Researcher: This site on serine acetyltransferase mixes exposed hydrophobic side chains, open backbone and charged groups, and a nanobody has to replace the water around them without stranding a charge or hydrogen bond.

The target is: MDIPTSTRIDGNPIVHHPVGLVISDNAHIENNVQLRQNTTIGVRRSGGPAPRLREGADIGANVVILGGVTVGERATIGAGSVVLIDIPPGAIAVGNPARIVRKDQ

The starting nanobody is: QVQLVESGGGLVQPGGRLRLSCAASGFTFRILLMQWYRQSPGTERELVAAIDDDGDYIDYGDSVKGRFTISRDNAKTTVYLEMNSLKPEDTATYYCSAITLYGQYWGRGTQVTVSS

Backbone model:
Amino acid sequence: MDIPTSTRIDGNPIVHHPVGLVISDNAHIENNVQLRQNTTIGVRRSGGPAPRLREGADIGANVVILGGVTVGERATIGAGSVVLIDIPPGAIAVGNPARIVRKDQ
Amino acid sequence: QVQLVESGGGLVQPGGRLRLSCAASGFTFRILLMQWYRQSPGTERELVAAIDDDGDYIDYGDSVKGRFTISRDNAKTTVYLEMNSLKPEDTATYYCSAITLYGQYWGRGTQVTVSS
């Protein structure tokens, strides 16, 4: 697990399997975000904006979240997804590139 | 152990119909999306249809819209693909897939051959 000390974490993320978890120092991880193995949360380009994961977002294994996107409160990201767009609160998104398959939970 | 088992493939004439089934078993965690993919030799797998866990989200590949219908039986954790107006271009191995928080799982596939 590689989380720089400058990464903003607003509480206690829940890390299920920390192997291969990489989070950019510019990322913002809110409270109760769930993270799983082989997941990258980072910038698309050096110096670019990093993702914000809102409270309770549930991130599957083998996920890539890149750029200045927001993963909304309690949103679910299916395993293997590549998230390049904002995900609404409560939504479920899957795929590479990820698409919204359910808008509200 | 988690398992996806496809059935219902076969040989059919152009314009014919087939119904594929995919039975999911051994999953102790939520399945977020069930999908049908197909692949002909020498090509990449192509999304055919998708359905979410309560049936509210349904999507189709452009080449099958209006001819194929995905549905599910939640009591049996089974997903179906009704294939109508079959064309030779629909010939492929059809794979069932399940996306979870932990991985994407695949069945072994069932062959559909559309030929006169």

Modeller: All structures and effects here are predictions and may not reflect real binding. Numbering is sequential along each chain, and each step is compared with the best design so far.

Researcher: Nanobody L32, in CDR1, rests against target T76 and I92. Should I expect L to S at position 32 to leave binding intact, or change it?

Modeller: Change it, much for the worse, by prediction. No reliable pose emerges. Serine is probably too small and polar to cover that patch.

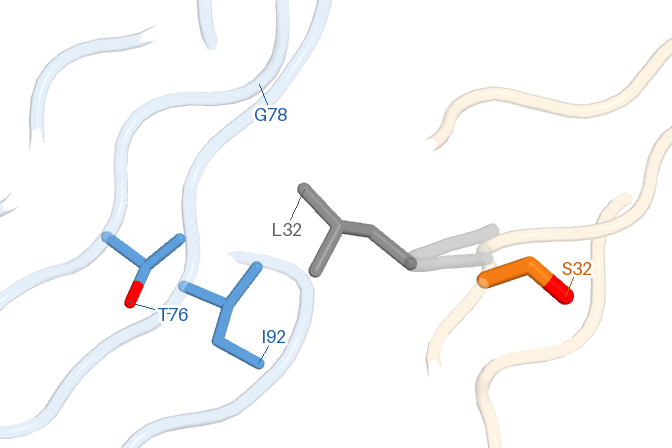
L to S at position 32, overlaid on the earlier pose near target T76, G78 and I92, with the old side chain gray, the new one orange and target residues blue. In every panel, a dashed line is a polar contact in that particular model; only those that persist from model to model count as bonds in the text.

Researcher: In CDR2, D52 forms a salt bridge with target R102. Should D to W at position 52 go into affinity maturation?

Modeller: No; it is predicted to undermine binding severely. The complex has no convincing arrangement, perhaps because the bulky indole finds no room.

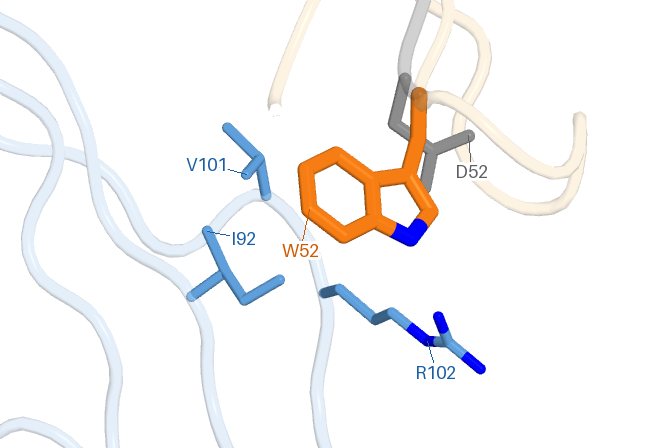
D to W at position 52, with target I92, V101 and R102.

Researcher: In CDR3, T100 and L101 make backbone hydrogen bonds to target A79 and A61, respectively, and L101 lies against target R36, D58, G60 and T76. What happens with T to S at position 100 plus L to P at position 101?

Modeller: Predicted binding gets far weaker, with no dependable pose. Proline lacks an amide hydrogen and could disrupt the backbone pairing, but the mutations aren't separated.

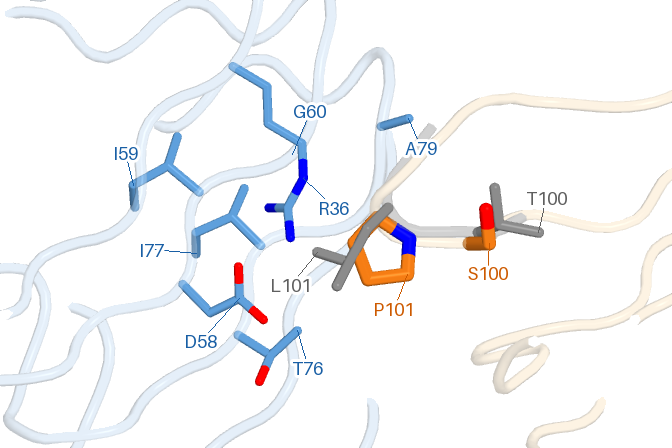
T to S at position 100 and L to P at position 101, with target residues including R36, G60 and A79.

Researcher: Is replacing that same leucine alone, L to Y at position 101, harmful or helpful?

Modeller: Very harmful, in the prediction. The nanobody finds no settled placement, which suggests that a large ring doesn't fit the leucine's niche.

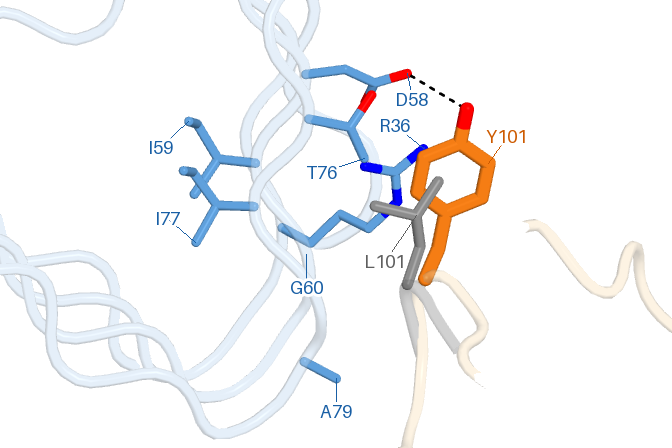
L to Y at position 101, with target residues including R36, D58, G60 and T76.

Researcher: I99 in CDR3 contacts target G78 and V94. Would I to M at position 99 change binding?

Modeller: It should leave it intact. Methionine keeps those contacts and reaches target A79, so a flexible hydrophobic chain seems to serve equally well. With no gain, isoleucine stays.

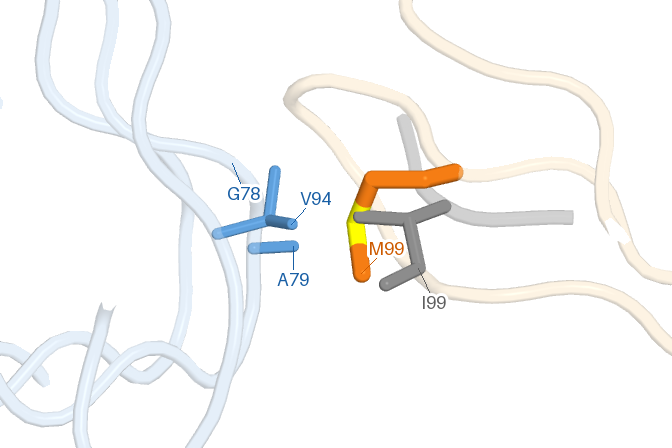
I to M at position 99, with target G78, A79 and V94.

Researcher: D59 in CDR2 only grazes target R99. Should D to E at position 59 go forward?

Modeller: Yes; it boosts predicted binding and joins the best design so far. Glutamate lies against that arginine and forms a salt bridge, its extra methylene probably supplying the reach.

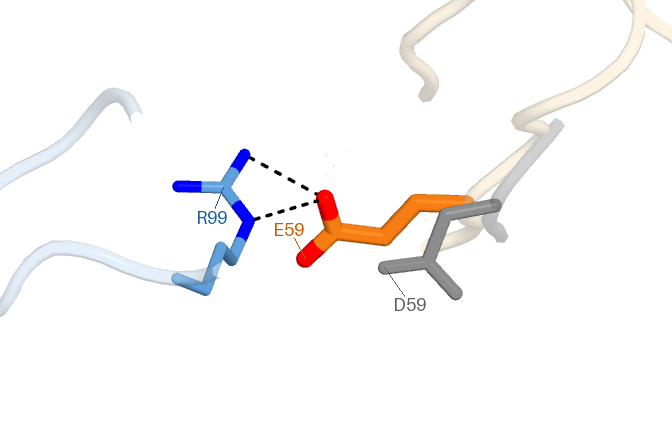
D to E at position 59, with target R99.

Researcher: R30 in CDR1 hydrogen-bonds to target Q105 but sits near the like charge of target R102. What happens with R to I at position 30?

Modeller: Nothing really; predicted binding is roughly unchanged, so arginine stays. Isoleucine makes no lasting contact, while nanobody D52 regains its bridge to target R102. Relieving repulsion may offset the lost hydrogen bond.

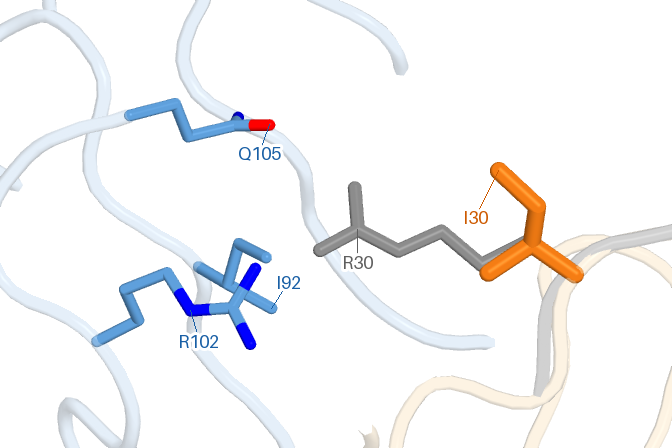
R to I at position 30, with target I92, R102 and Q105.

Researcher: D54 in CDR2 leans on target R102 and forms a salt bridge with it; G103 in CDR3 skims target A79. Is D to N at position 54 with G to D at position 103 harmful or helpful?

Modeller: Helpful, as modelled, and both carry forward. N54 hydrogen-bonds to target R102, nanobody D52 recovers its bridge there, and D103 just brushes target N62 and A79. Thinning the cluster of CDR2 acids may help, but neither mutation can be credited alone.

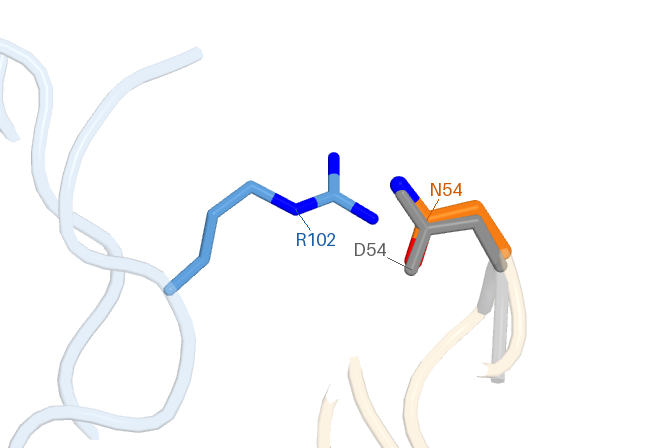
D to N at position 54, with target R102.

Researcher: Y57 in CDR2 hydrogen-bonds to target R99 and covers target V101, while nanobody T100 pairs with the backbone of target A79. Would Y to N at position 57 with T to V at position 100 change binding?

Modeller: Yes, it should be far worse. No trustworthy pose remains. Losing the ring's packing is a plausible cause, though the valine may contribute.

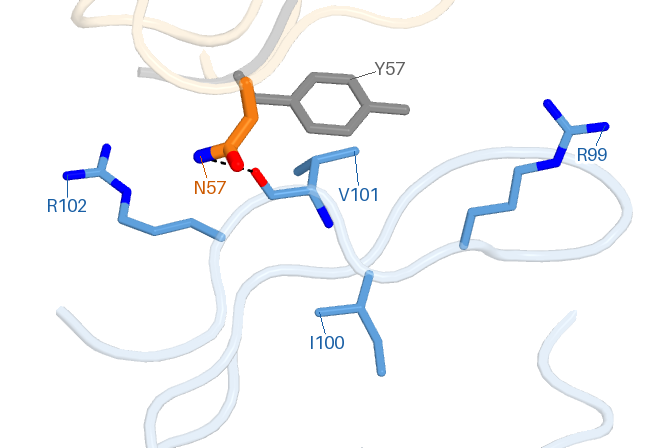
Y to N at position 57, with target R99, I100, V101 and R102.

Researcher: Nanobody D52 currently bridges to target R102. Should D to G at position 52 go into maturation?

Modeller: Yes; predicted binding improves, making this the best design so far. Glycine hardly meets target V101, but its neighbors shift. Nanobody R30 moves off target R102 and hydrogen-bonds to target T76, N54 trades its hydrogen bond for packing against target R102, and Y57 reaches target I100. Given the tryptophan result, space or flexibility seems more valuable here than charge.

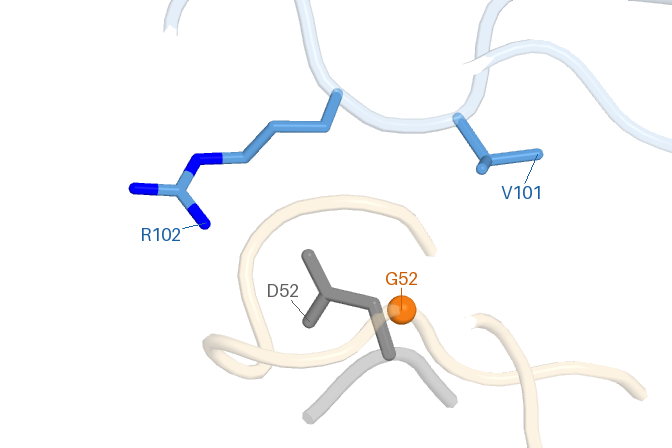
D to G at position 52, with target V101 and R102.

Researcher: L33 in CDR1 touches target V94 and V101, and nanobody I99 touches target G78 and V94. What happens with L to I at position 33 plus I to P at position 99?

Modeller: Expected binding gets much weaker. I33 keeps its partners, but P99 loses target G78, and the contacts just gained by nanobody R30, N54 and Y57 disappear. Proline may distort CDR3, although the mutations can't be judged separately.

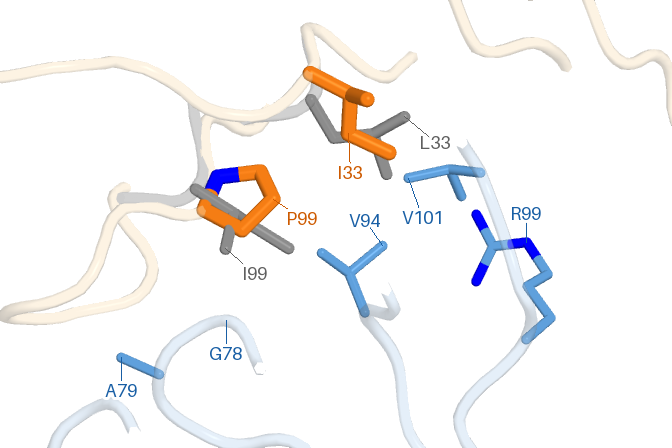
L to I at position 33 and I to P at position 99, with target residues including G78, V94 and V101.

Researcher: Nanobody L101 still nestles among target R36, D58, G60 and T76. Is L to F at position 101 harmful or helpful?

Modeller: Very harmful to the modelled complex. Phenylalanine keeps target R36 and the backbone bond to A61 but loses D58, G60 and T76. Nanobody Y102 picks up target H17 without making up the loss. Since tyrosine also fares badly, ring shape is the likely problem.

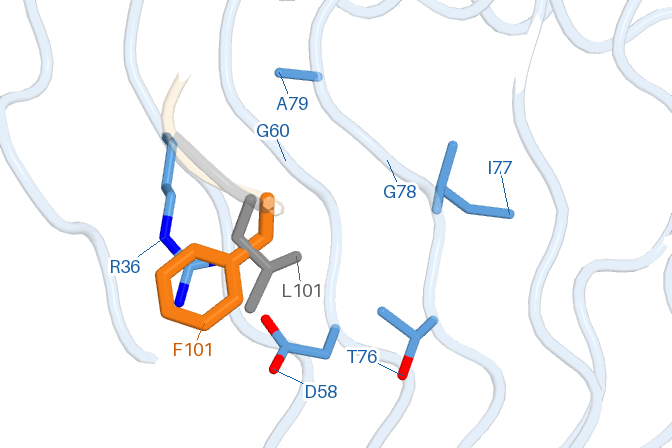
L to F at position 101, with target residues including R36, D58, G60 and T76.

Researcher: D53 in CDR2 forms a salt bridge with target R102. Should D to E at position 53 alter binding?

Modeller: It should leave it intact, so aspartate stays. The bridge survives and seems to be what matters, since nanobody R30, N54 and Y57 give up their recently gained contacts at little cost.

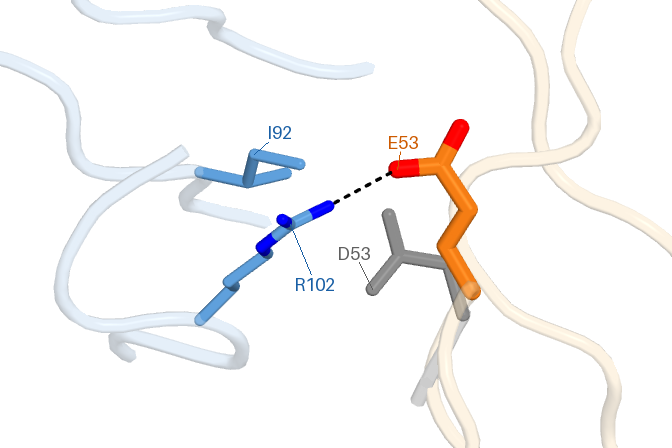
D to E at position 53, with target I92 and R102.

Researcher: Nanobody L32 still covers target T76 and I92. Should L to D at position 32 go forward?

Modeller: No; it lowers predicted binding. Aspartate keeps target I92 but loses T76, and a charge probably suits this patch poorly. The contacts don't explain why serine's penalty, in an earlier design, is larger.

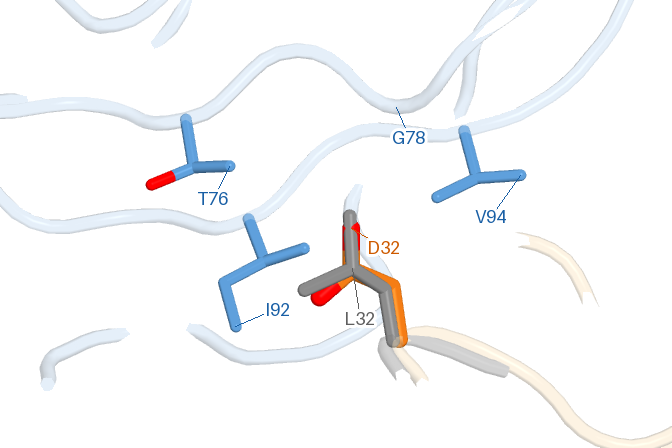
L to D at position 32, with target T76, G78, I92 and V94.

Researcher: With that leucine in place and nanobody E59 bridging to target R99, what happens with L to M at position 32 plus E to Q at position 59?

Modeller: Computed binding gets weaker. Methionine keeps leucine's partners and adds target G78 and V94, but glutamine scarcely reaches target R99, and nanobody Y57 loses its hydrogen bond there. The missing salt bridge is a likely cause, though methionine isn't cleared.

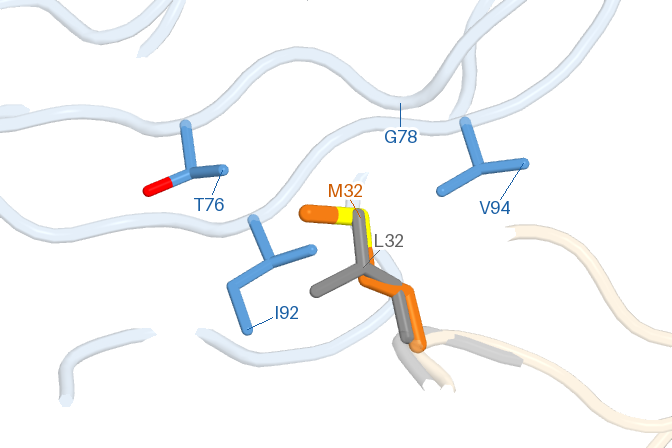
L to M at position 32, with target T76, G78, I92 and V94.

Researcher: Y102 in CDR3 lies against target R36. Is Y to Q at position 102 harmful or helpful?

Modeller: Neither; it is predicted to be roughly neutral, and tyrosine stays. Glutamine only brushes target Q37, A61 and A79, so the ring's contact seems dispensable.

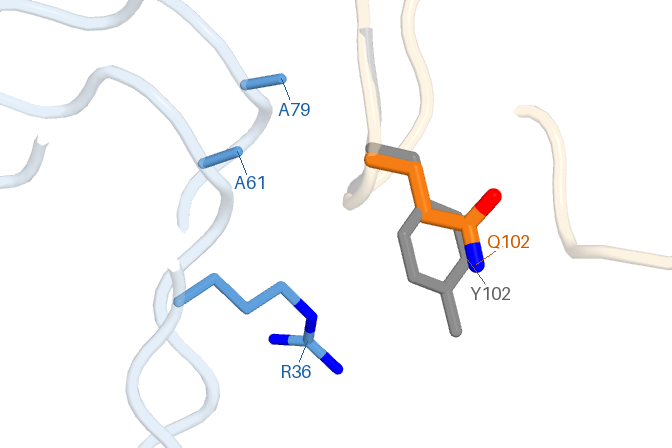
Y to Q at position 102, with target R36, A61 and A79.

Researcher: Nanobody D53 still pairs with target R102. Should I expect D to V at position 53 to change binding?

Modeller: Yes, for the worse, by prediction. Valine makes no stable contact, and nanobody N54 and Y57 lose their holds on target R102 and R99, respectively. As glutamate is tolerated, the negative charge probably matters.

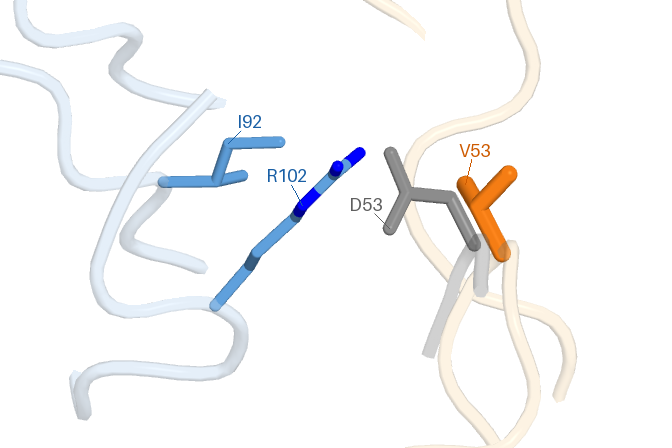
D to V at position 53, with target I92 and R102.

Researcher: Which design comes out best overall?

Modeller: The one with D to G at position 52, D to N at position 54, D to E at position 59 and G to D at position 103. Its modelled interface is confident, and it is predicted to bind far better than the start.

Its sequence is: QVQLVESGGGLVQPGGRLRLSCAASGFTFRILLMQWYRQSPGTERELVAAIGDNGDYIEYGDSVKGRFTISRDNAKTTVYLEMNSLKPEDTATYYCSAITLYDQYWGRGTQVTVSS

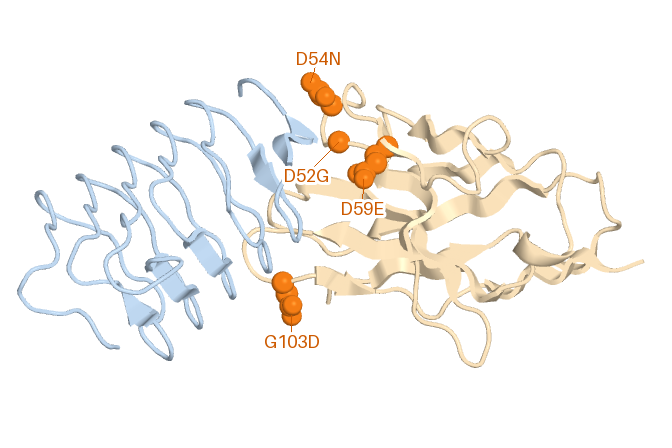
The final complex, with the target pale blue, the nanobody pale orange and side chains that differ from the start as orange spheres.

Researcher: What does this target want from a binder?

Modeller: The predictions favor aliphatic packing flanked by well-placed acids. On the nanobody, that means leucine at 101, leucine at 32 over target T76 and I92, isoleucine or methionine at 99, and CDR3 backbone bonds to target A61 and A79. They favor an acid at 53 for target R102, glutamate at 59 for target R99, and glycine at 52. L33 and Y57 cover target V101, though neither is changed alone, while positions 30 and 102 look tolerant.

They disfavor aromatic rings at 101, bulk at 52, small polar residues at 32 and loss of the charge at 53. Proline at 99 or 101 is also suspect, although that evidence comes only from paired mutations.